# A helical minibinder at a leucine and its arginine neighbours

A leucine lies on a strand of RNA 2',3'-cyclic phosphodiesterase from Phycisphaerales, offering a nonpolar foothold in a site otherwise rich in arginine. This enzyme was the target for a 65-residue minibinder. All structures and effects on binding described here were computed from predicted complexes, and none was measured.

Target sequence: MQRVMPGDQPRLRLFVAVYPPGDRVTMWCRTLAALSVPDYRLVPAEQVHLTLQFIGPTPVKELERVRESVARAAKGLSAFRLTPEAMIRLPERGRARLLAVRTDAPATLLELQRRLAQRLARSPRKDPGDRFLPHLTLCRFRPPTSLPDGTVPELVENESFEVDTIHLMKSTLHPDGAKHEVVDTVTLGT

Starting binder: MRRRRRGEPLTEEEFLDYVIEQFIDENENGMFSEREFLEVVLAQLDPDSPHYAALKRFMDYLDRQ

Predicted structure:
Amino acid sequence: MQRVMPGDQPRLRLFVAVYPPGDRVTMWCRTLAALSVPDYRLVPAEQVHLTLQFIGPTPVKELERVRESVARAAKGLSAFRLTPEAMIRLPERGRARLLAVRTDAPATLLELQRRLAQRLARSPRKDPGDRFLPHLTLCRFRPPTSLPDGTVPELVENESFEVDTIHLMKSTLHPDGAKHEVVDTVTLGT
Amino acid sequence: MRRRRRGEPLTEEEFLDYVIEQFIDENENGMFSEREFLEVVLAQLDPDSPHYAALKRFMDYLDRQ
Repeated sequence: MQRVMPGDQPRLRLFVAVYPPGDRVTMWCRTLAALSVPDYRLVPAEQVHLTLQFIGPTPVKELERVRESVARAAKGLSAFRLTPEAMIRLPERGRARLLAVRTDAPATLLELQRRLAQRLARSPRKDPGDRFLPHLTLCRFRPPTSLPDGTVPELVENESFEVDTIHLMKSTLHPDGAKHEVVDTVTLGT
Repeated sequence: MRRRRRGEPLTEEEFLDYVIEQFIDENENGMFSEREFLEVVLAQLDPDSPHYAALKRFMDYLDRQ
């Protein structure tokens, strides 16, 4: 039995992201490895990223429109720095699904995210509590797990890193992990 | 580091959990259906794999709800 009706347009799962330096991921994962937490699945180091905007299922024929929208959202914006501020769990309450590094939110990051959402989000954010929270996921718990208060350490005095490119990414989910492929890269101004 | 070795496939149940967790993450600000997301994932799996069969059964179950 065929899985999909004939004639369906092939679709990609797309998102826009920035990537940290590999040495930062190494440092953050060292902090993570010292924690007393239940078993988790690490995000592959090269896949650790800060998502600016999920786009989701997109017909292949619309890919050029998406590429142009990403480029236009970035136009005129300069490179900026991100400062890691804390290791956090998400969701904030209840069983934890993941651990991540939260960063600051410099004005350029927020403006870039706002423009990407305006052009590419399928719907606007629904309420004030649903704001953009910049973070880089390091691991996921399977299943979601209880974490005692105080389990996740605060990151104190973390060195900032430069963001001078953003990437349009596609993701394919396989039983042995996600595959991320760069569809386009946009360089921010100096 | 007490993680599953890279390259070892997820079980069918683990894969379904993983797919659903990715849907939750990706649908934060978008309004696409769970069905639409699952269809894209299904289309990219080996049709002969047990993971394809498991996801297809899950999708059929959802269609009956």

The leucine, target L173, was initially surrounded by binder Y18, V19 and Q22 from the first helix and F37 and V41 from the second. Farther out, binder D25, E26, E36 and E39 formed salt bridges with target arginines. In each round, a script mutated the parent sequence, meaning the best design so far, and the variant was compared with that parent. All mutations were in the binder.

## Round 1: M1->L and E21->P

With M1->L and E21->P, the binder became far less likely to bind, by the model. No reliable pose emerged. M1 had made no lasting contact, while E21, in the first helix, had only grazed target R97 and R140 to R142. Proline lacks a backbone amide hydrogen and may have disrupted that helix, although the mutations were not tested separately.

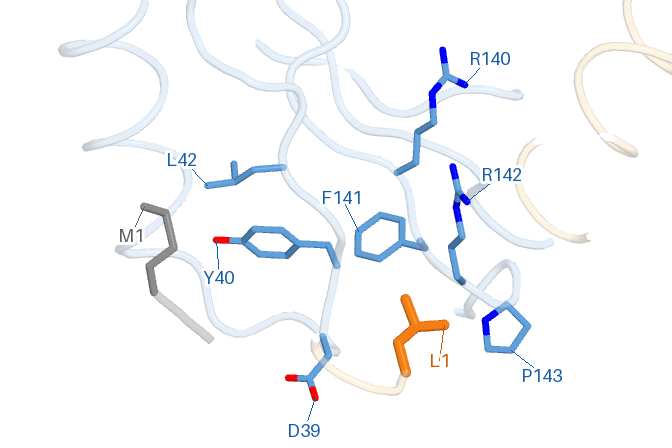
M1->L is overlaid on the parent's pose near target D39, Y40 and L42, with the old side chain gray, the new one orange and target residues blue. The close-ups each come from a single predicted structure, whose polar contacts are dashed; the text goes by what most predictions agree on, which may be fewer bonds.

## Round 2: A43->L

A43->L came out far behind in the prediction. The alanine, in the second helix, had no regular partner on the target, yet the leucine variant could not be placed with confidence. The contacts offered no explanation, though a bulkier side chain may have been hard to accommodate.

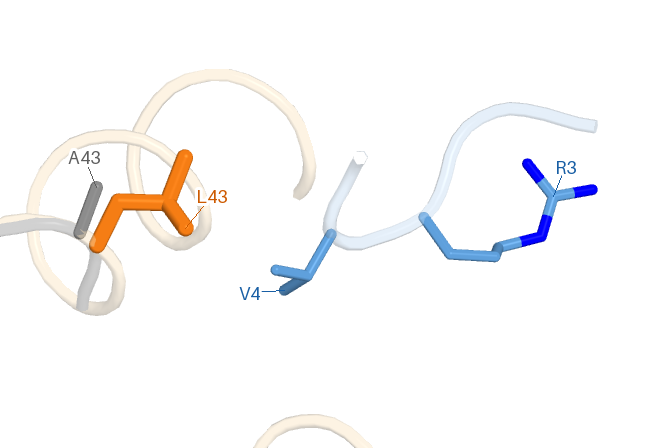
A43->L is shown with target R3 and V4.

## Round 3: I24->R

The modelled interaction got stronger with I24->R, which entered the parent sequence. In the first helix, isoleucine had just brushed target R97, and arginine now put a like charge beside it. Binder R5 also came against target R41. Since like charges ordinarily repel, these contacts did not readily explain the gain. Replacing an exposed hydrophobic side chain with a polar, helix-friendly one may have mattered more.

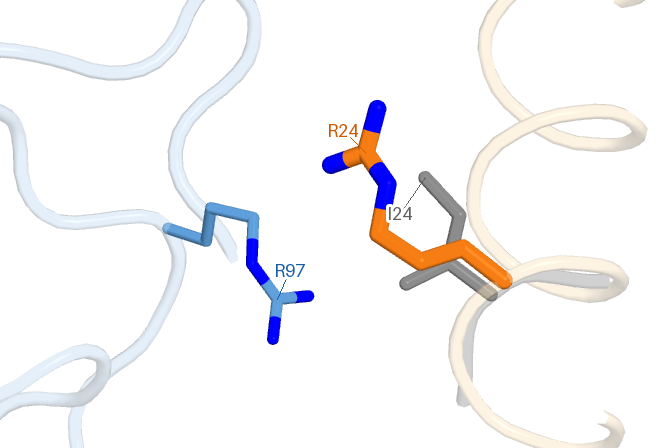
I24->R is shown beside target R97.

## Round 4: Y18->I

Y18->I was expected to hurt binding and was dropped. The tyrosine had rested against target R142 and L173 and hydrogen-bonded to the backbone of A178. Isoleucine touched R41 and R142 but reached neither L173 nor A178, and binder E21 switched its salt bridge from target R97 to R41. A short, branched side chain apparently could not cover the surface that a ring did.

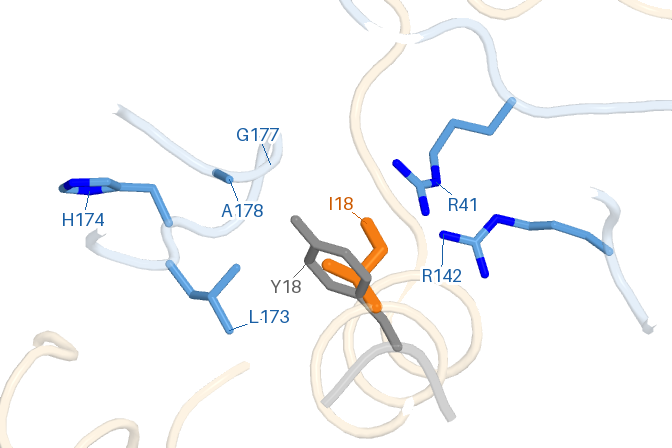
Y18->I is shown among target R41, R142, L173 and A178.

## Round 5: M31->Q and Q44->E

Together, M31->Q and Q44->E came out ahead in the prediction, and both were carried forward. In the loop between the first two helices, M31 had leaned on target F54 and A121. Glutamine gave up F54, kept A121 and added a hydrogen bond to the backbone of R122, which methionine's side chain could not donate. E44 lay against target T172 as Q44 had, adding negative charge near a basic surface. Either mutation could have supplied the gain.

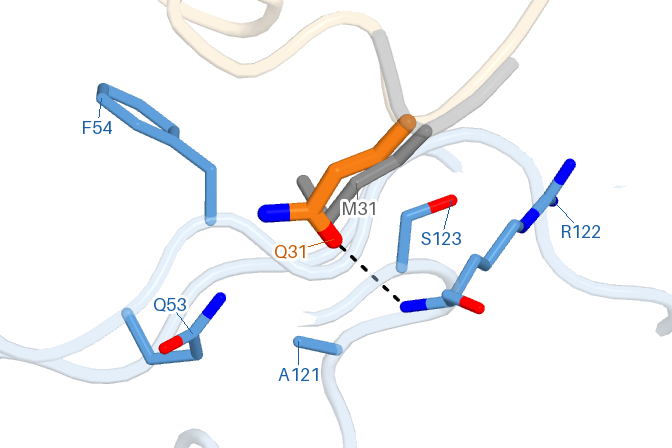
M31->Q is shown with target F54, A121, R122 and S123.

## Round 6: A43->S

A43->S left predicted binding essentially unchanged, so the parent stood. Like alanine, serine made no persistent contact with the target. Set beside the leucine result, this suggested that small size mattered more than polarity here.

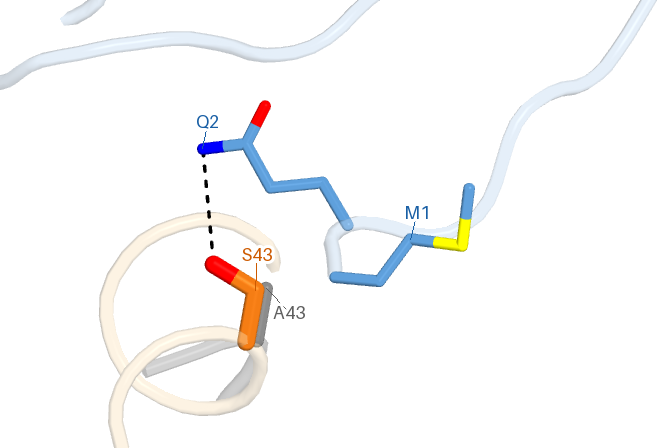
A43->S is shown with target M1 and Q2.

## Round 7: Q22->D and Q31->R

Combining Q22->D with Q31->R made the modelled interaction much weaker, and neither was kept. D22 still touched target L173 and gained a salt bridge with R13. Arginine at position 31, however, lost the A121 contact and the hydrogen bond to the R122 backbone, and sat close to positively charged target R125. Binder N29 shifted its hydrogen bond from R125 to D130. Repulsion in the loop was one plausible cause; another was aspartate's poor fit to a helix beside a hydrophobic residue.

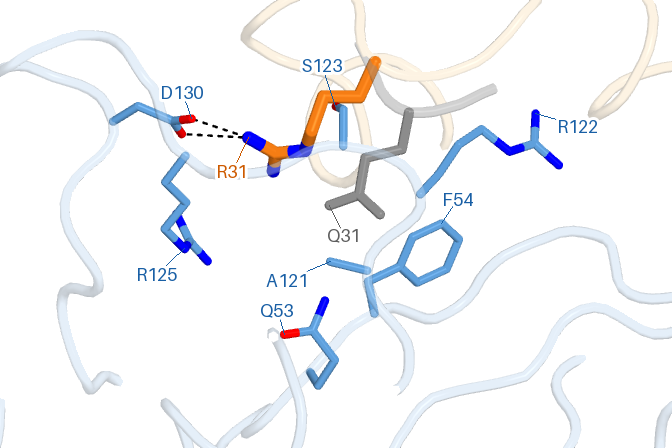
Q31->R is shown near target A121, R122, R125 and D130.

## Round 8: G7->R and E44->D

The prediction scarcely moved with G7->R and E44->D, and the parent was retained. G7 had skimmed target D176, whereas arginine found no stable partner. The shorter acid at position 44 preserved the T172 contact. Binder R6 and E8 gained backbone hydrogen bonds to target R41 while N29 lost its bond to R125, with no evident net benefit.

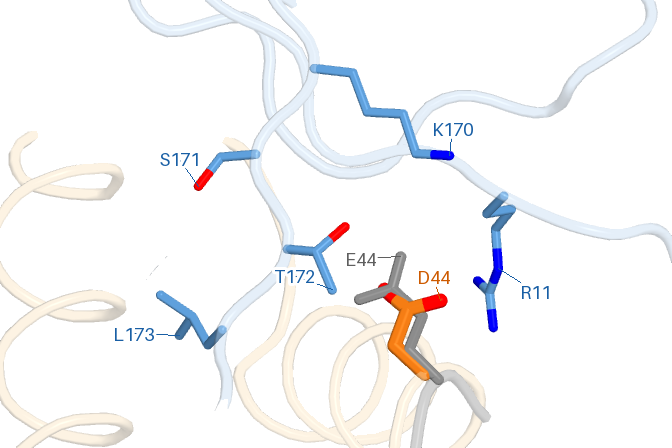
E44->D is shown near target S171, T172 and L173.

## Round 9: Y18->F and E28->P

Y18->F with E28->P was expected to help binding, and the variant became the parent sequence. Without the hydroxyl, residue 18 lost its hydrogen bond to the target A178 backbone and left R41, but its ring nestled against L173, G177 and A178. E28 had no steady partner in this parent, whereas proline met target F54. Both changes favored nonpolar contact, and proline may also have stiffened its loop. Their separate contributions remained unknown.

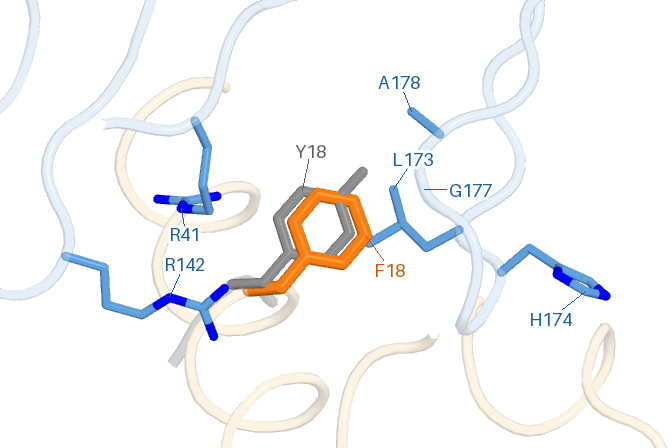
Y18->F is shown with target L173, G177 and A178.

## Round 10: L10->K and D17->N

L10->K and D17->N left the binder less likely to bind, by the model, and were discarded. L10, in the N-terminal loop, had held target P175 through both nonpolar contact and a backbone hydrogen bond. Lysine kept neither, and N17 lost the contact D17 had made with target R142. Binder F15 also left H174 and P175, and F18 left A178, suggesting a wider loosening of the hold on this target loop.

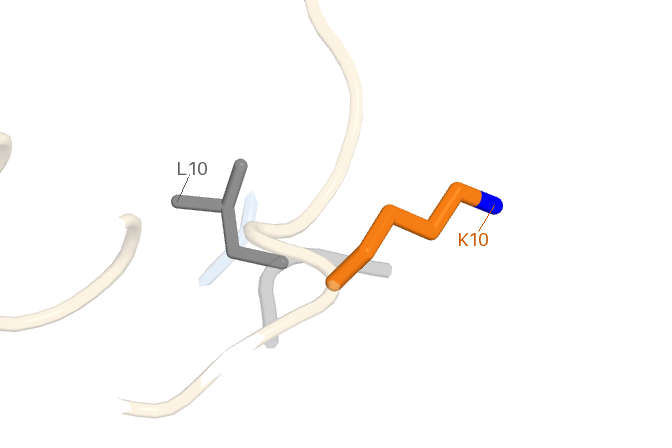
L10->K is shown with the old binder overlaid on the new pose and no target residue close enough to draw.

## Round 11: F18->Y and Q31->M

The double reversion F18->Y and Q31->M fell behind in the prediction and was not adopted. Tyrosine regained its hydrogen bond to target A178 and touched R142 and L173, but lost the close fit against G177 and A178. Methionine returned to A121, giving up glutamine's hydrogen bonds to the backbone of R122 and S123. At least one of F18 and Q31 therefore seemed useful, though this round could not say which.

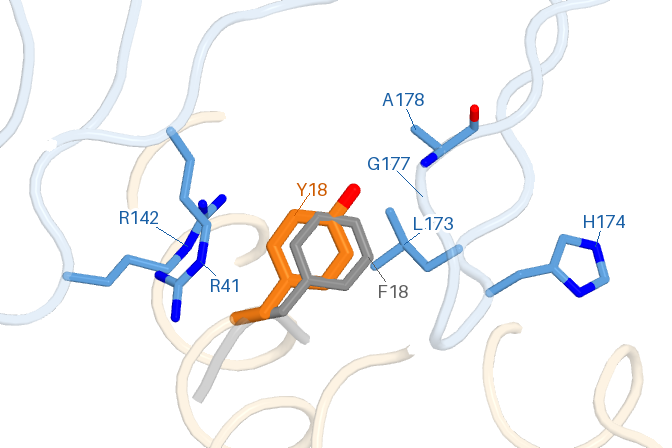
F18->Y is shown among target R142, L173, G177 and A178.

## Round 12: E26->T and F32->W

Under E26->T and F32->W, the modelled interaction weakened sharply, and the parent stayed. Threonine, in the first helix, still touched target F54 but lost glutamate's salt bridge with R13. Tryptophan kept the loop's contacts with target G56, P57 and R122 and added F54. The missing salt bridge was the most visible loss, although the larger ring may also have strained the fit.

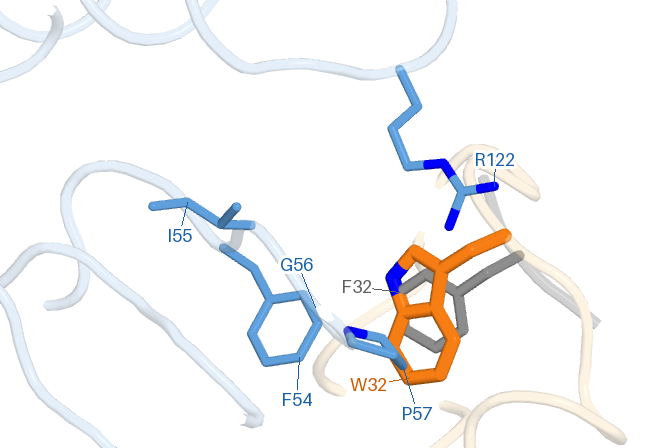
F32->W is shown against target F54, G56, P57 and R122.

## Round 13: N29->D and V41->Y

N29->D plus V41->Y was predicted to hurt binding, so both were set aside. D29 turned a glancing contact into a salt bridge with target R125, and Y41 reached R13 as well as L173. Elsewhere, binder Q22 lost contact with L173, L10 no longer rested against P175, and F15 left H174. The bulky tyrosine may have wedged its neighbours away, at a cost the new contacts did not repay.

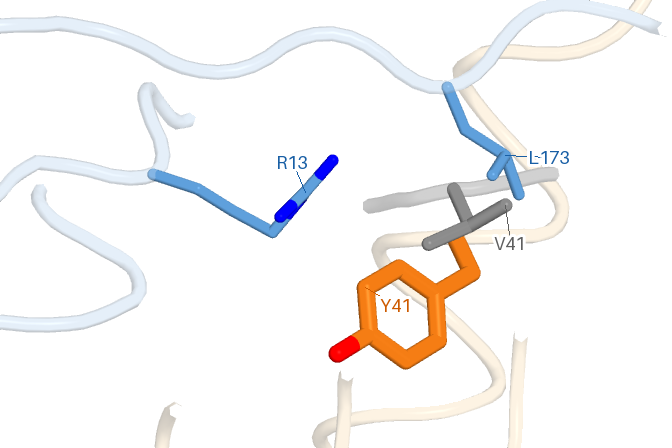
V41->Y is shown beside target R13 and L173.

## Round 14: R3->N and R4->Y

R3->N and R4->Y finished about level with the parent in the prediction and were not carried forward. Residue 3 largely withdrew from target Y40, while residue 4 traded a backbone hydrogen bond with Y40 for contact through its ring. Binder E21 gained a salt bridge with target R142. The N-terminal tail seemed able to meet this edge of the site in different ways.

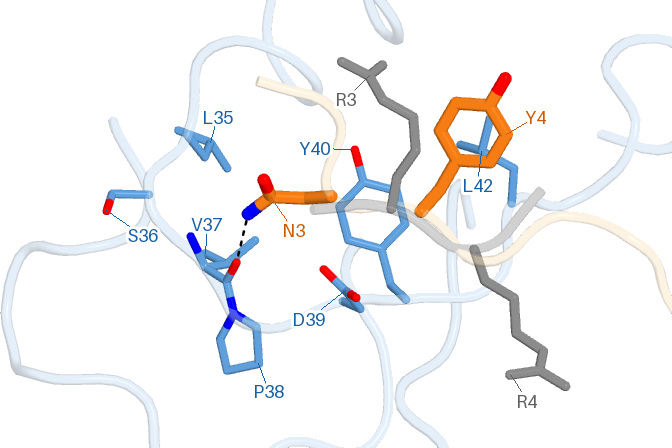
R3->N and R4->Y are shown near target P38, D39 and Y40.

## Round 15: E26->F and E44->D

With E26->F and E44->D, the modelled interaction got weaker, and the variant was dropped. Phenylalanine touched the target's F15 and F54 but could not replace the salt bridge to R13. D44 kept the T172 contact. Because E44->D had been tolerated in round 8, albeit in another setting, suspicion fell on position 26. Both replacements tried there had removed the same charge pair.

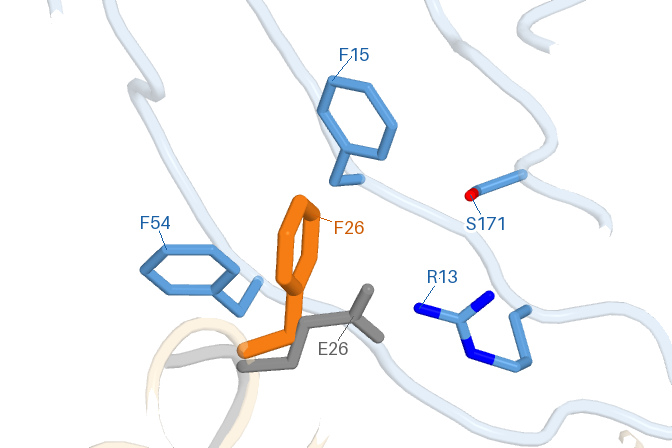
E26->F is shown among the target's R13, F15 and F54.

## Round 16: P9->D and E44->I

Binding looked much less likely to the model after P9->D and E44->I, and the parent was kept. No dependable pose was found. P9 had lightly touched target P175 and D176, and E44 had rested against T172. Aspartate may have been repelled by D176, or isoleucine may have fitted poorly where polar residues had served, but there were no new contacts to settle the question.

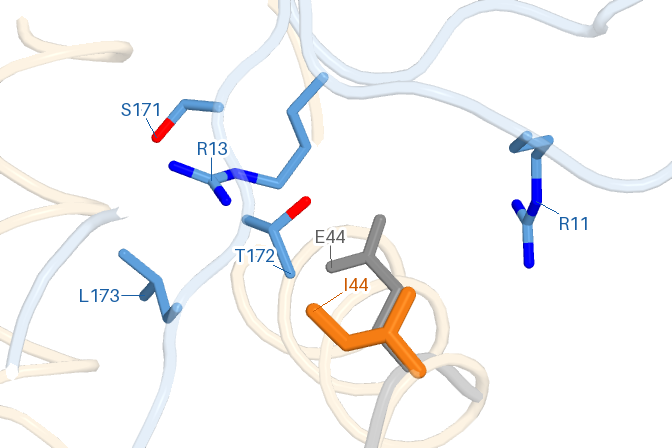
E44->I is overlaid on the parent's pose near target S171, T172 and L173.

## Round 17: V40->W

V40->W trailed far behind in the prediction and was rejected. Valine, in the second helix, had fitted among target R11, R13 and P57. With tryptophan, the model found no convincing arrangement of the complex, probably because the indole was too large for that space.

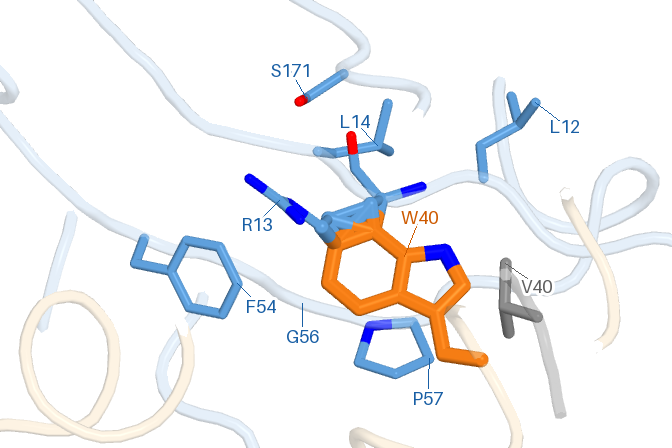
V40->W is shown near target R13, F54, G56 and P57.

## What the target favored

The best design was the one from round 9. It carried Y18->F, I24->R, E28->P, M31->Q and Q44->E and came out far ahead of the starting binder in the prediction, with a confidently modelled interface.

Final binder: MRRRRRGEPLTEEEFLDFVIEQFRDENPNGQFSEREFLEVVLAELDPDSPHYAALKRFMDYLDRQ

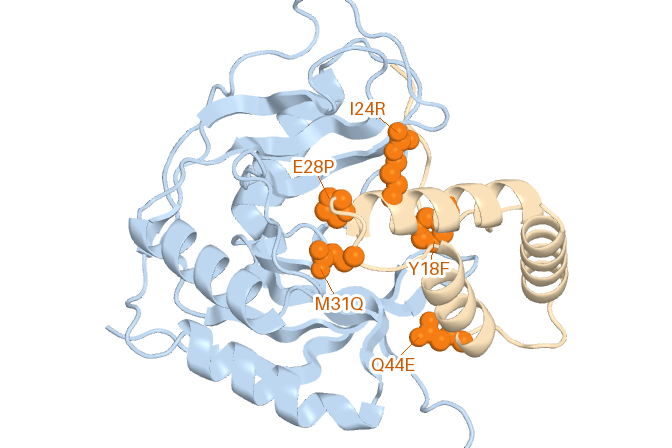
The final complex is shown with the target pale blue, the binder pale orange and side chains that differ from the start as orange spheres.

The predictions favored a close-fitting, mostly nonpolar collar around target L173, formed by binder F18, V19, Q22, F37 and V41, with an aromatic ring at position 18. Hydrophobic L10 and F15 extended this surface to target P175, while F32 and a compact V40 covered P57.

Around that core, the model favored acids facing the target's arginines: binder E26 with R13, D25 with R140, E21 with R41, E36 with R11 and R122, and E39 with R11. The case was strongest for E26, although it was never mutated alone. The preferred connecting loop had P28 against target F54 and a neutral hydrogen-bonding Q31 beside the R122 and S123 backbone. Arginine was favored over isoleucine at position 24 despite nearby target R97, and polar or acidic residues suited position 44.

The clearest things to avoid were bulk at positions 40 and 43 and a short, branched residue at 18. Paired mutations also cautioned against proline within the first helix, lysine at 10, arginine at 31 and tyrosine at 41. An added salt bridge did not ensure better predicted binding when existing contacts were lost along the way.